Interviewer: The target is bacterial single-stranded DNA-binding protein: MQKGSVNKVVLIGHLGGNPESRFTPSGAAVANFTLATNESWKDSNGEIQDKTEWHRCVMFGKSAELAGDLLKKGQLIYTEGKLQTRNWEDNNGVKRYTTEVVCEQFTMLGRKMESNNSPSQPMNQQNAGPSTEEIDDDLPF

The starting design is a 63-residue minibinder: SEELFDRVYNGELSKQEIYNELVRLRRERPEYVNADMPLERMSEKDLIMYAGYVLATIILAEQ

The predicted pose of the binder on its target:
């Protein structure tokens, strides 16, 4: 077989909607969803510009079962996969191309909400009782 | 379609059987199987992955 090429996609982005899922008789899952990635920059006038790219994601197997169970619109995820393009002809004879990311895995990202009485300030003097433990569990990846 | 997906996913089909099913799908459902996909030259691993993708997209598109 041929070697020397790479087809790999890595994305971090937010779901555009809840996944659409189906299950087979054996319990295997298939799912699709869209994923938004954003880019912002300042232009030469100092004004903030934004661009959003939408990715069509397809998933099957165990990861698709998890995606259907766990992911909701707006969820931030990391995912890895491969590009696949299919072509077809619409009713007007125009060739169309659909490129999808076939995702092989995902990881949910986000911050766990926690009280952060960090040392910046003890509070009041009378009412002692900050009993927070710090949980510093960031998942940048 | 769903039964075929299960057979592919569970490793129940040989390389030749997967190839034959993809050729049939290319003929019957050309919107899901690229006409120029070099099915004859693909490894078993690549055929399994492509078949999974094709069948998943069909399953998700059908009501």
């Amino acid at each position: 077989m041929q070697k020397g090429s790479v087809n790999k996609v890595v994305l971090i982005g937010h779901l555009g909607g809840n996944p659409e899922s189906r299950f087979t008789p054996s319990g295997a899952a298939v799912a699709n969803f869209t994923l938004a990635t954003n880019e912002s920059w300042k232009d030469s006038n100092g004004e903030i510009q934004d661009k959003t790219e939408w990715h069509r994601c397809v998933m099957f197997g165990k990861s698709a079962e998890l995606a259907g169970d766990l992911l909701k619109k707006g969820q931030l995820i990391y995912t890895e996969g491969k590009l696949q393009t299919r072509n077809w002809e619409d009713n007007n004879g125009v060739k169309r191309y659909t490129t999808e990311v076939v995702c092989e895995q995902f990881t949910m990202l986000g911050r766990k909400m926690e009280s952060n009485n960090s040392p910046s300030q003890p509070m009041n003097q009378q009412n002692a009782g900050p009993s927070t433990e710090e949980i510093d569990d960031d998942l940048p990846f | 379609s769903e039964e075929l997906f299960d057979r592919v996913y569970n490793g129940e089909l040989s390389k030749q059987e997967i190839y034959n099913e993809l050729v049939r799908l290319r003929r019957e459902r050309p919107e899901y199987v690229n006409a120029d996909m070099p099915l004859e030259r693909m490894s078993e691993k690549d055929l399994i992955m492509y078949a999974g993708y094709v069948l998943a997209t069909i399953i998700l598109a059908e009501q």

Where do they meet?

Designer: Binder helix 3 lies across target strands bearing Val30, Val58, Phe60 and Val102. Helix 1 covers the target's Thr24 to Ala28 turn, and a binder loop reaches target Thr85 to Trp88. All structures and effects on binding here come from a predictive model's assessment of the interface, not from measurement.

Interviewer: What does Gly52Leu do in the binder's helix 3?

Designer: The glycine only grazes target Phe60. With leucine, predicted binding is reduced, so the starting design remains the reference, our best so far. The variant cannot be placed reliably, leaving no contacts to explain why.

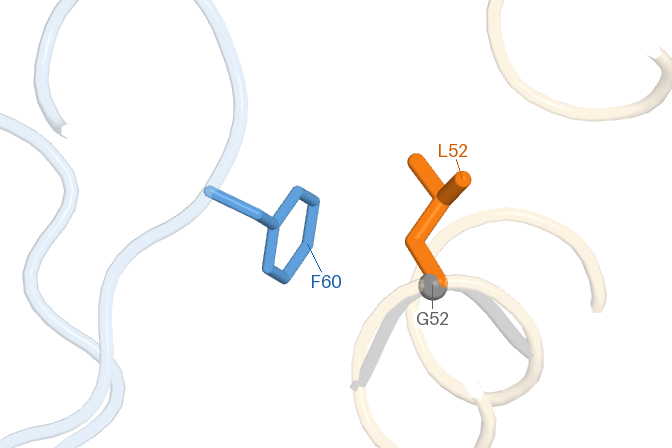
Gly52Leu overlaid on the reference pose beside target Phe60, with the old residue gray, the new one orange and the target blue. Throughout, dashed lines are the polar contacts of just the one model drawn; only those that persist from model to model count as bonds in the text.

Interviewer: And Glu3Ile, in helix 1?

Designer: Glu3 has no stable contact with the target. The variant is superior by the score and becomes the reference. Isoleucine makes no lasting contact either, so the interface does not explain the gain.

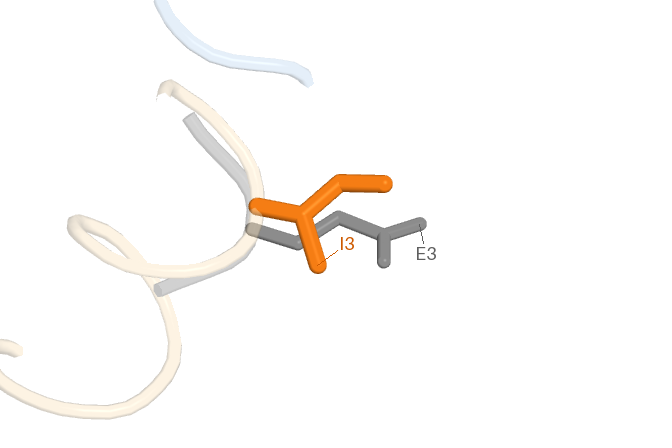
Glu3Ile, with no target residue near enough to draw.

Interviewer: What about Glu2Ile, Glu31Leu and Glu62Tyr together?

Designer: In helix 1, Glu2 forms a salt bridge with target Arg22 and rests against Thr24 and Pro25. In the binder's loops, Glu31 touches target Trp88 and hydrogen-bonds through its backbone to Arg86, while Glu62 brushes target Arg22. The combination is expected to reduce affinity. Ile2 disengages, Leu31 keeps only Trp88, and Tyr62's backbone bonds to Arg22. Binder Phe5 also loses target Thr24, Ala28 and Val30 as binder Ile3 and Tyr9 gain contacts. Helix 1 may have shifted, but no single mutation can be blamed.

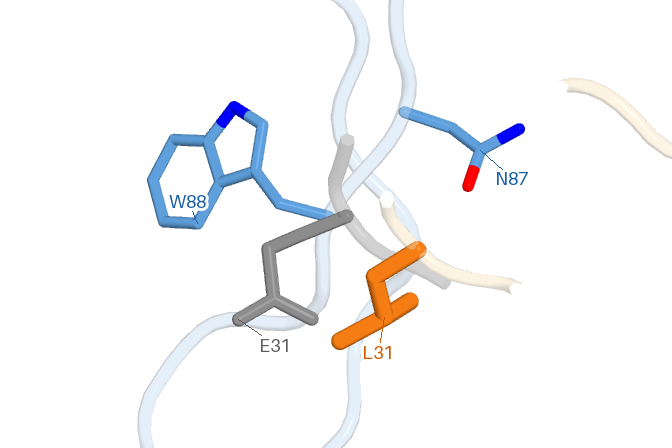
Glu31Leu with target Asn87 and Trp88.

Interviewer: How does the loop mutation Asn34His fare?

Designer: Asn34 hydrogen-bonds to the backbone of target Thr85. Histidine is predicted to be severely damaging, and no dependable pose emerges. The small amide probably fits that strand's backbone in a way the bulkier ring cannot.

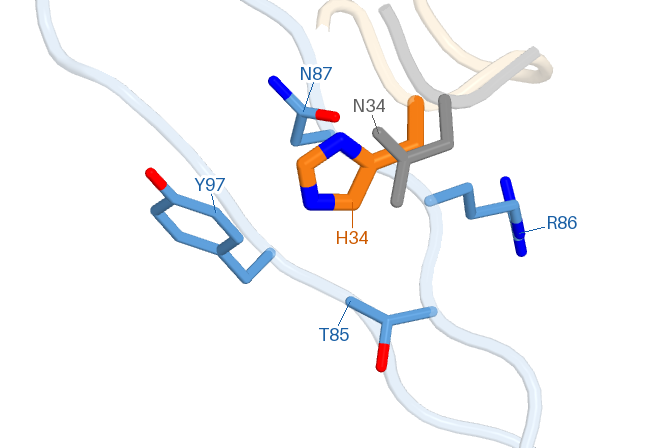
Asn34His with target Thr85, Arg86, Asn87 and Tyr97.

Interviewer: And Thr57Ile, in helix 3?

Designer: Thr57 sits against target Val58. Predicted binding is essentially unchanged, and the reference stands. Isoleucine reaches target Arg86 as well, but binder Tyr32 loses that residue, among other small shifts that may cancel out.

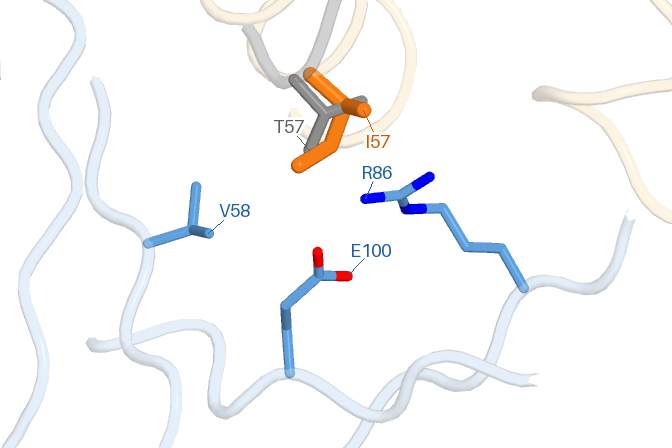
Thr57Ile with target Val58, Arg86 and Glu100.

Interviewer: What happens when Glu2Lys reverses a charge?

Designer: Glu2 pairs with target Arg22 and touches Thr24 and Pro25. Lysine is predicted to be tolerated, without displacing the reference. It gives up the salt bridge but keeps the packing and bonds to the backbone of target Phe23, which may compensate.

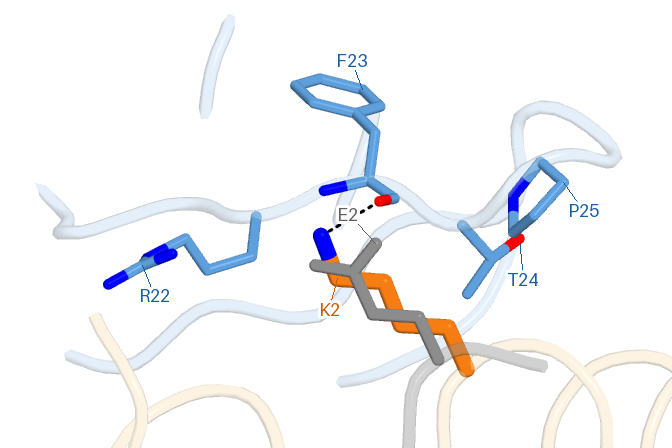
Glu2Lys with target Arg22, Phe23, Thr24 and Pro25.

Interviewer: What about Val33Lys, in the loop?

Designer: Val33 makes no consistent target contact. This variant is inferior by the score. Lysine skims target Asn87, and binder Thr57 gains target Arg86 while binder Tyr50 loses target Gln84. A positive charge may be unwelcome near Arg86, though the contacts do not establish that.

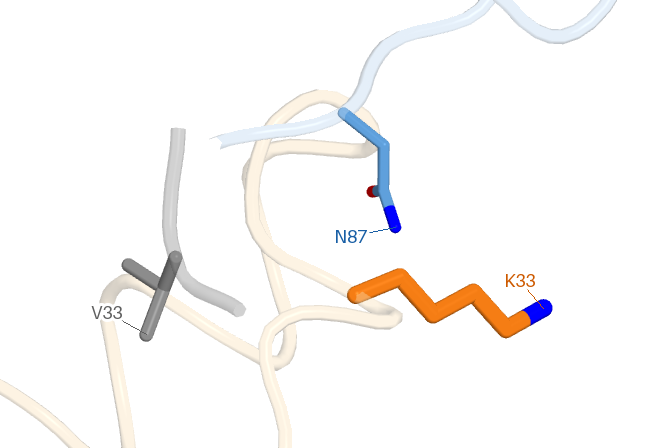
Val33Lys beside target Asn87, with the earlier binder overlaid on the new pose.

Interviewer: And Val33Thr?

Designer: Replacing the same unengaged valine with threonine leaves predicted binding about level, so valine stays. Thr33 forms a backbone-to-backbone hydrogen bond with target Asn87, while some packing elsewhere is lost. Its valine-like branched shape plausibly preserves the loop.

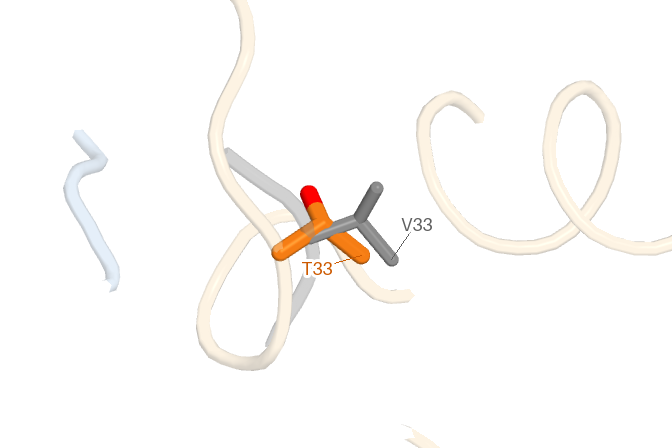
Val33Thr, with no target residue within drawing range.

Interviewer: What does Glu2Arg do?

Designer: It again removes the glutamate paired with target Arg22. Expected affinity hardly moves, and the reference is kept. Arginine sits near Arg22's like charge, yet touches target Thr24 and bonds to Phe23's backbone. Long polar side chains of either charge seem to find a partner here.

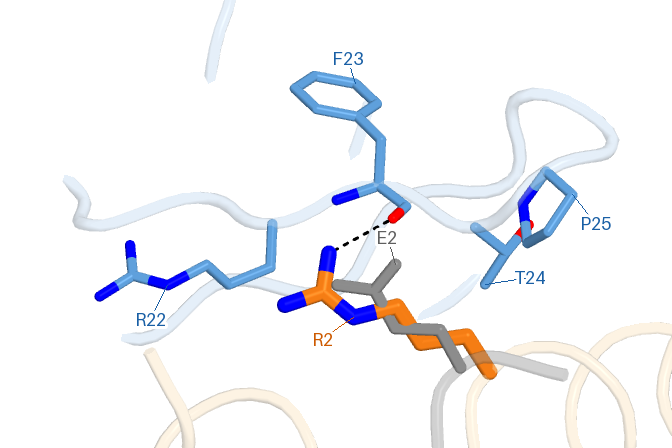
Glu2Arg with target Arg22, Phe23, Thr24 and Pro25.

Interviewer: How about Glu31Tyr?

Designer: Glu31 lies against target Trp88, its backbone bonded to Arg86. Tyrosine is predicted to be damaging. It keeps Trp88, but that hydrogen bond disappears, as does binder Glu2's salt bridge. Touching the tryptophan is apparently not enough.

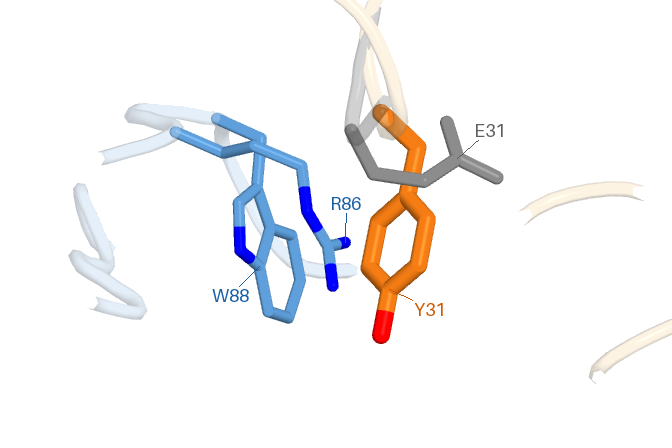
Glu31Tyr with target Arg86 and Trp88.

Interviewer: What does Gly52Leu do in the reference carrying Ile3?

Designer: Gly52 still scarcely reaches target Phe60. This time predicted binding is improved, and the variant becomes the reference. Leucine packs against Phe60, plausibly covering more of its ring, although binder Glu2 loses its salt bridge and binder Thr57 leaves target Val58. Only Glu3Ile separates this from the earlier Gly52Leu variant, so the effect may depend on background or reflect uncertainty in the prediction.

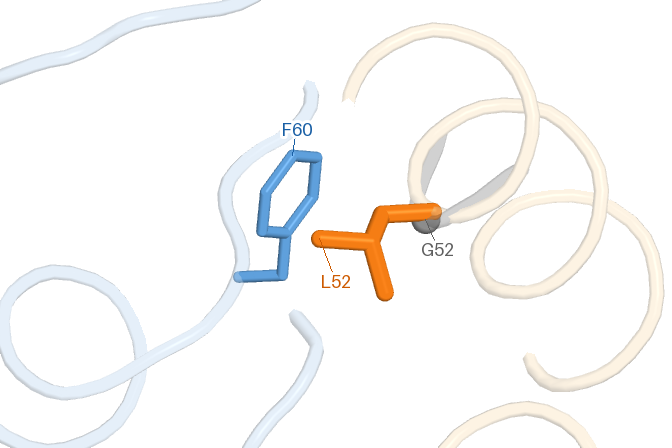
Gly52Leu beside target Phe60.

Interviewer: And Glu31Arg?

Designer: In this reference, Glu31 touches only target Trp88. Arginine is expected to reduce affinity sharply, and the binder has no trustworthy placement. Along with the leucine and tyrosine variants, this suggests that an acidic residue suits the neighbourhood of target Arg86.

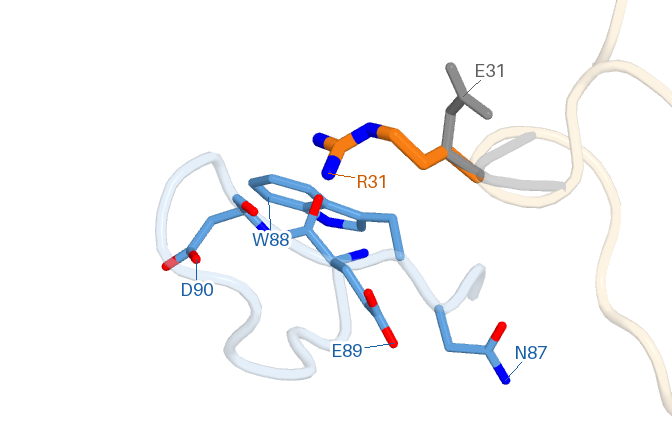
Glu31Arg overlaid on the reference pose, with target Asn87, Trp88, Glu89 and Asp90.

Interviewer: What about combining Tyr9Asp, Tyr50Asp and Tyr53Trp?

Designer: Tyr9, in helix 1, covers target Ala28 and Gly61. In helix 3, Tyr50 meets target Gln84, and Tyr53 lies on target Gln84, Arg86, Glu100 and Val102, hydrogen-bonding to Glu100. The variant is far inferior by the score, with an uncertain pose. The aspartates replace aromatic surface with charge, and tryptophan lacks tyrosine's hydroxyl; any of these could be responsible.

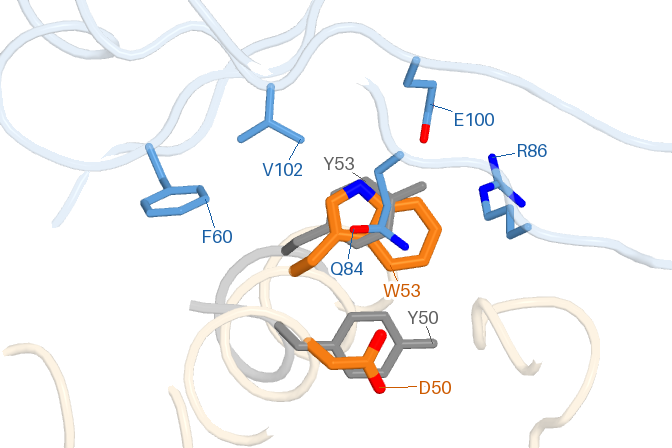
Tyr53Trp and Tyr50Asp overlaid on the reference pose, with target Phe60, Gln84, Arg86, Glu100 and Val102.

Interviewer: And Glu2Gly, Phe5Met and Tyr9Lys, all in helix 1?

Designer: Glu2 touches target Thr24, Phe5 nestles among target Thr24, Ala28, Val30 and Phe60, and Tyr9 covers target Ala28 and Gly61. Predicted binding is greatly reduced, and no convincing pose remains. Losing the rings may strip away packing, and glycine may loosen the helix, but these effects cannot be separated.

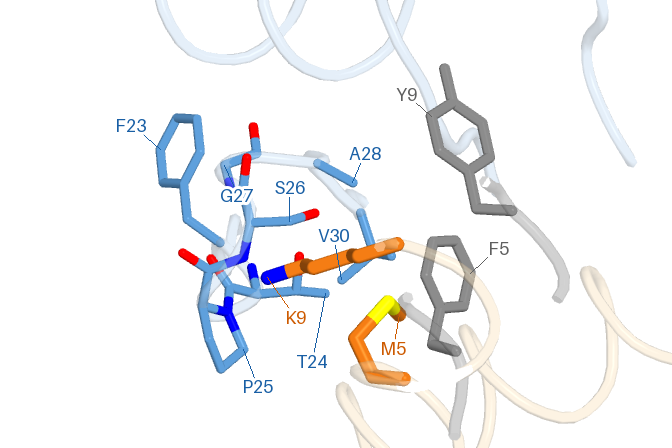
Phe5Met and Tyr9Lys overlaid on the reference pose, with target Phe23 through Ala28 and Val30.

Interviewer: How does Leu60Ile fare in helix 3?

Designer: Leu60 rests on target Val30, Ala31 and Asn32. The swap is expected to reduce affinity. Isoleucine touches the same residues, so the contacts offer no explanation. Branching nearer the backbone may suit the helix or this surface less well.

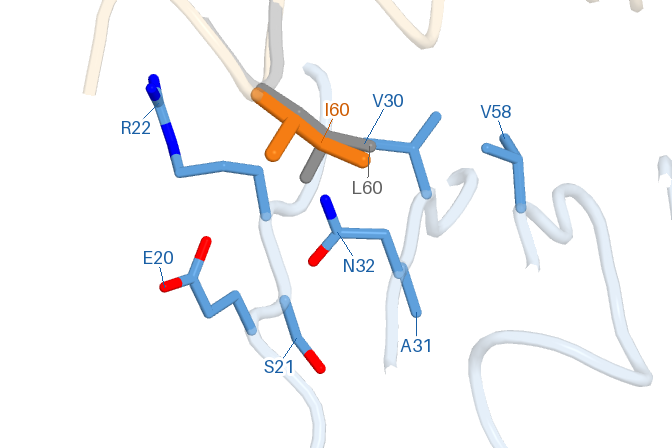
Leu60Ile with nearby target residues, including Val30, Ala31 and Asn32.

Interviewer: What about Asn20Asp, Met49Phe and Thr57Ile together?

Designer: Asn20, in helix 2, has no regular target partner. In helix 3, Met49 lies on target Phe60, and Thr57 now just brushes target Arg86 and Glu100. The combination is predicted to be advantageous and becomes the reference. Phe49 spans target Phe60, Lys82 and Val102, Ile57 meets target Val58 and Arg86, and Asp20 stays unengaged. Broader hydrophobic packing is a likely reason, but no mutation earns the credit alone; Thr57Ile by itself is neutral in the earlier background.

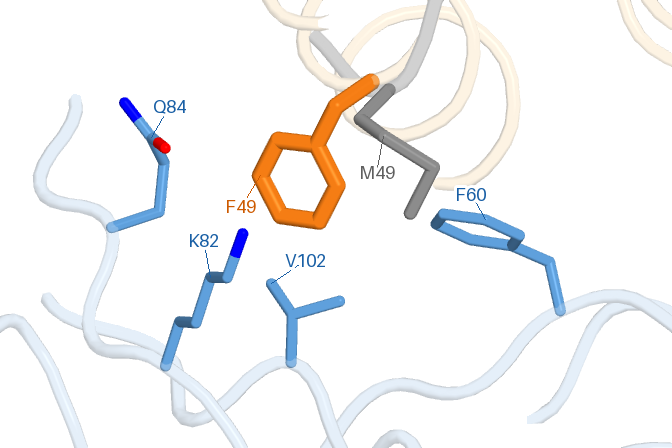
Met49Phe with target Phe60, Lys82, Gln84 and Val102.

Interviewer: Which design is best overall?

Designer: The one carrying Glu3Ile, Asn20Asp, Met49Phe, Gly52Leu and Thr57Ile. Its predicted binding is much improved over the start, and its interface is modelled with confidence. Its sequence is: SEILFDRVYNGELSKQEIYDELVRLRRERPEYVNADMPLERMSEKDLIFYALYVLAIIILAEQ

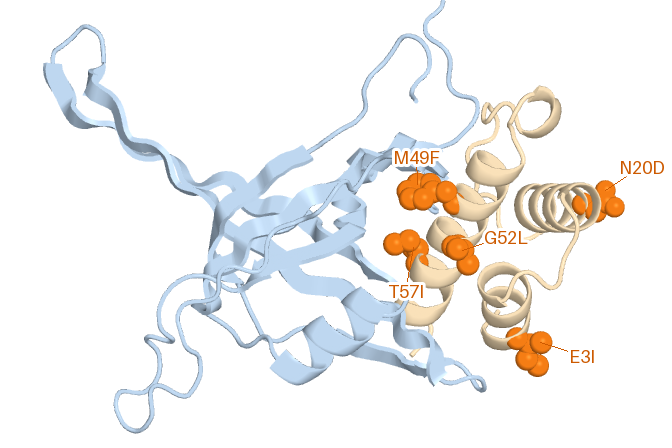
The final complex, with the target pale blue, the binder pale orange and side chains that differ from the start as orange spheres.

Interviewer: What does this target want from a binder?

Designer: The predictions favor hydrophobic cover over target Val30, Val58, Phe60 and Val102. The binder supplies it with aromatic Phe5 and Phe49 and aliphatic Leu52, Ala56, Ile57, Ile59 and Leu60, though Leu52 helps only with Ile3 present. Binder Tyr9, Tyr50 and Tyr53 extend that surface, with Tyr53 also bonding to target Glu100.

At the edges, they favor polar residues: binder Asp6 bonding to target Thr24 and Ser26, binder Asn34's amide against the target backbone, and binder Glu31 beside target Trp88. In the binder, position 2 accepts glutamate, lysine or arginine, and position 33 valine or threonine. The predictions argue against histidine at 34, lysine at 33, isoleucine at 60, replacing Glu31, especially with arginine, and exchanging several interface aromatics at once.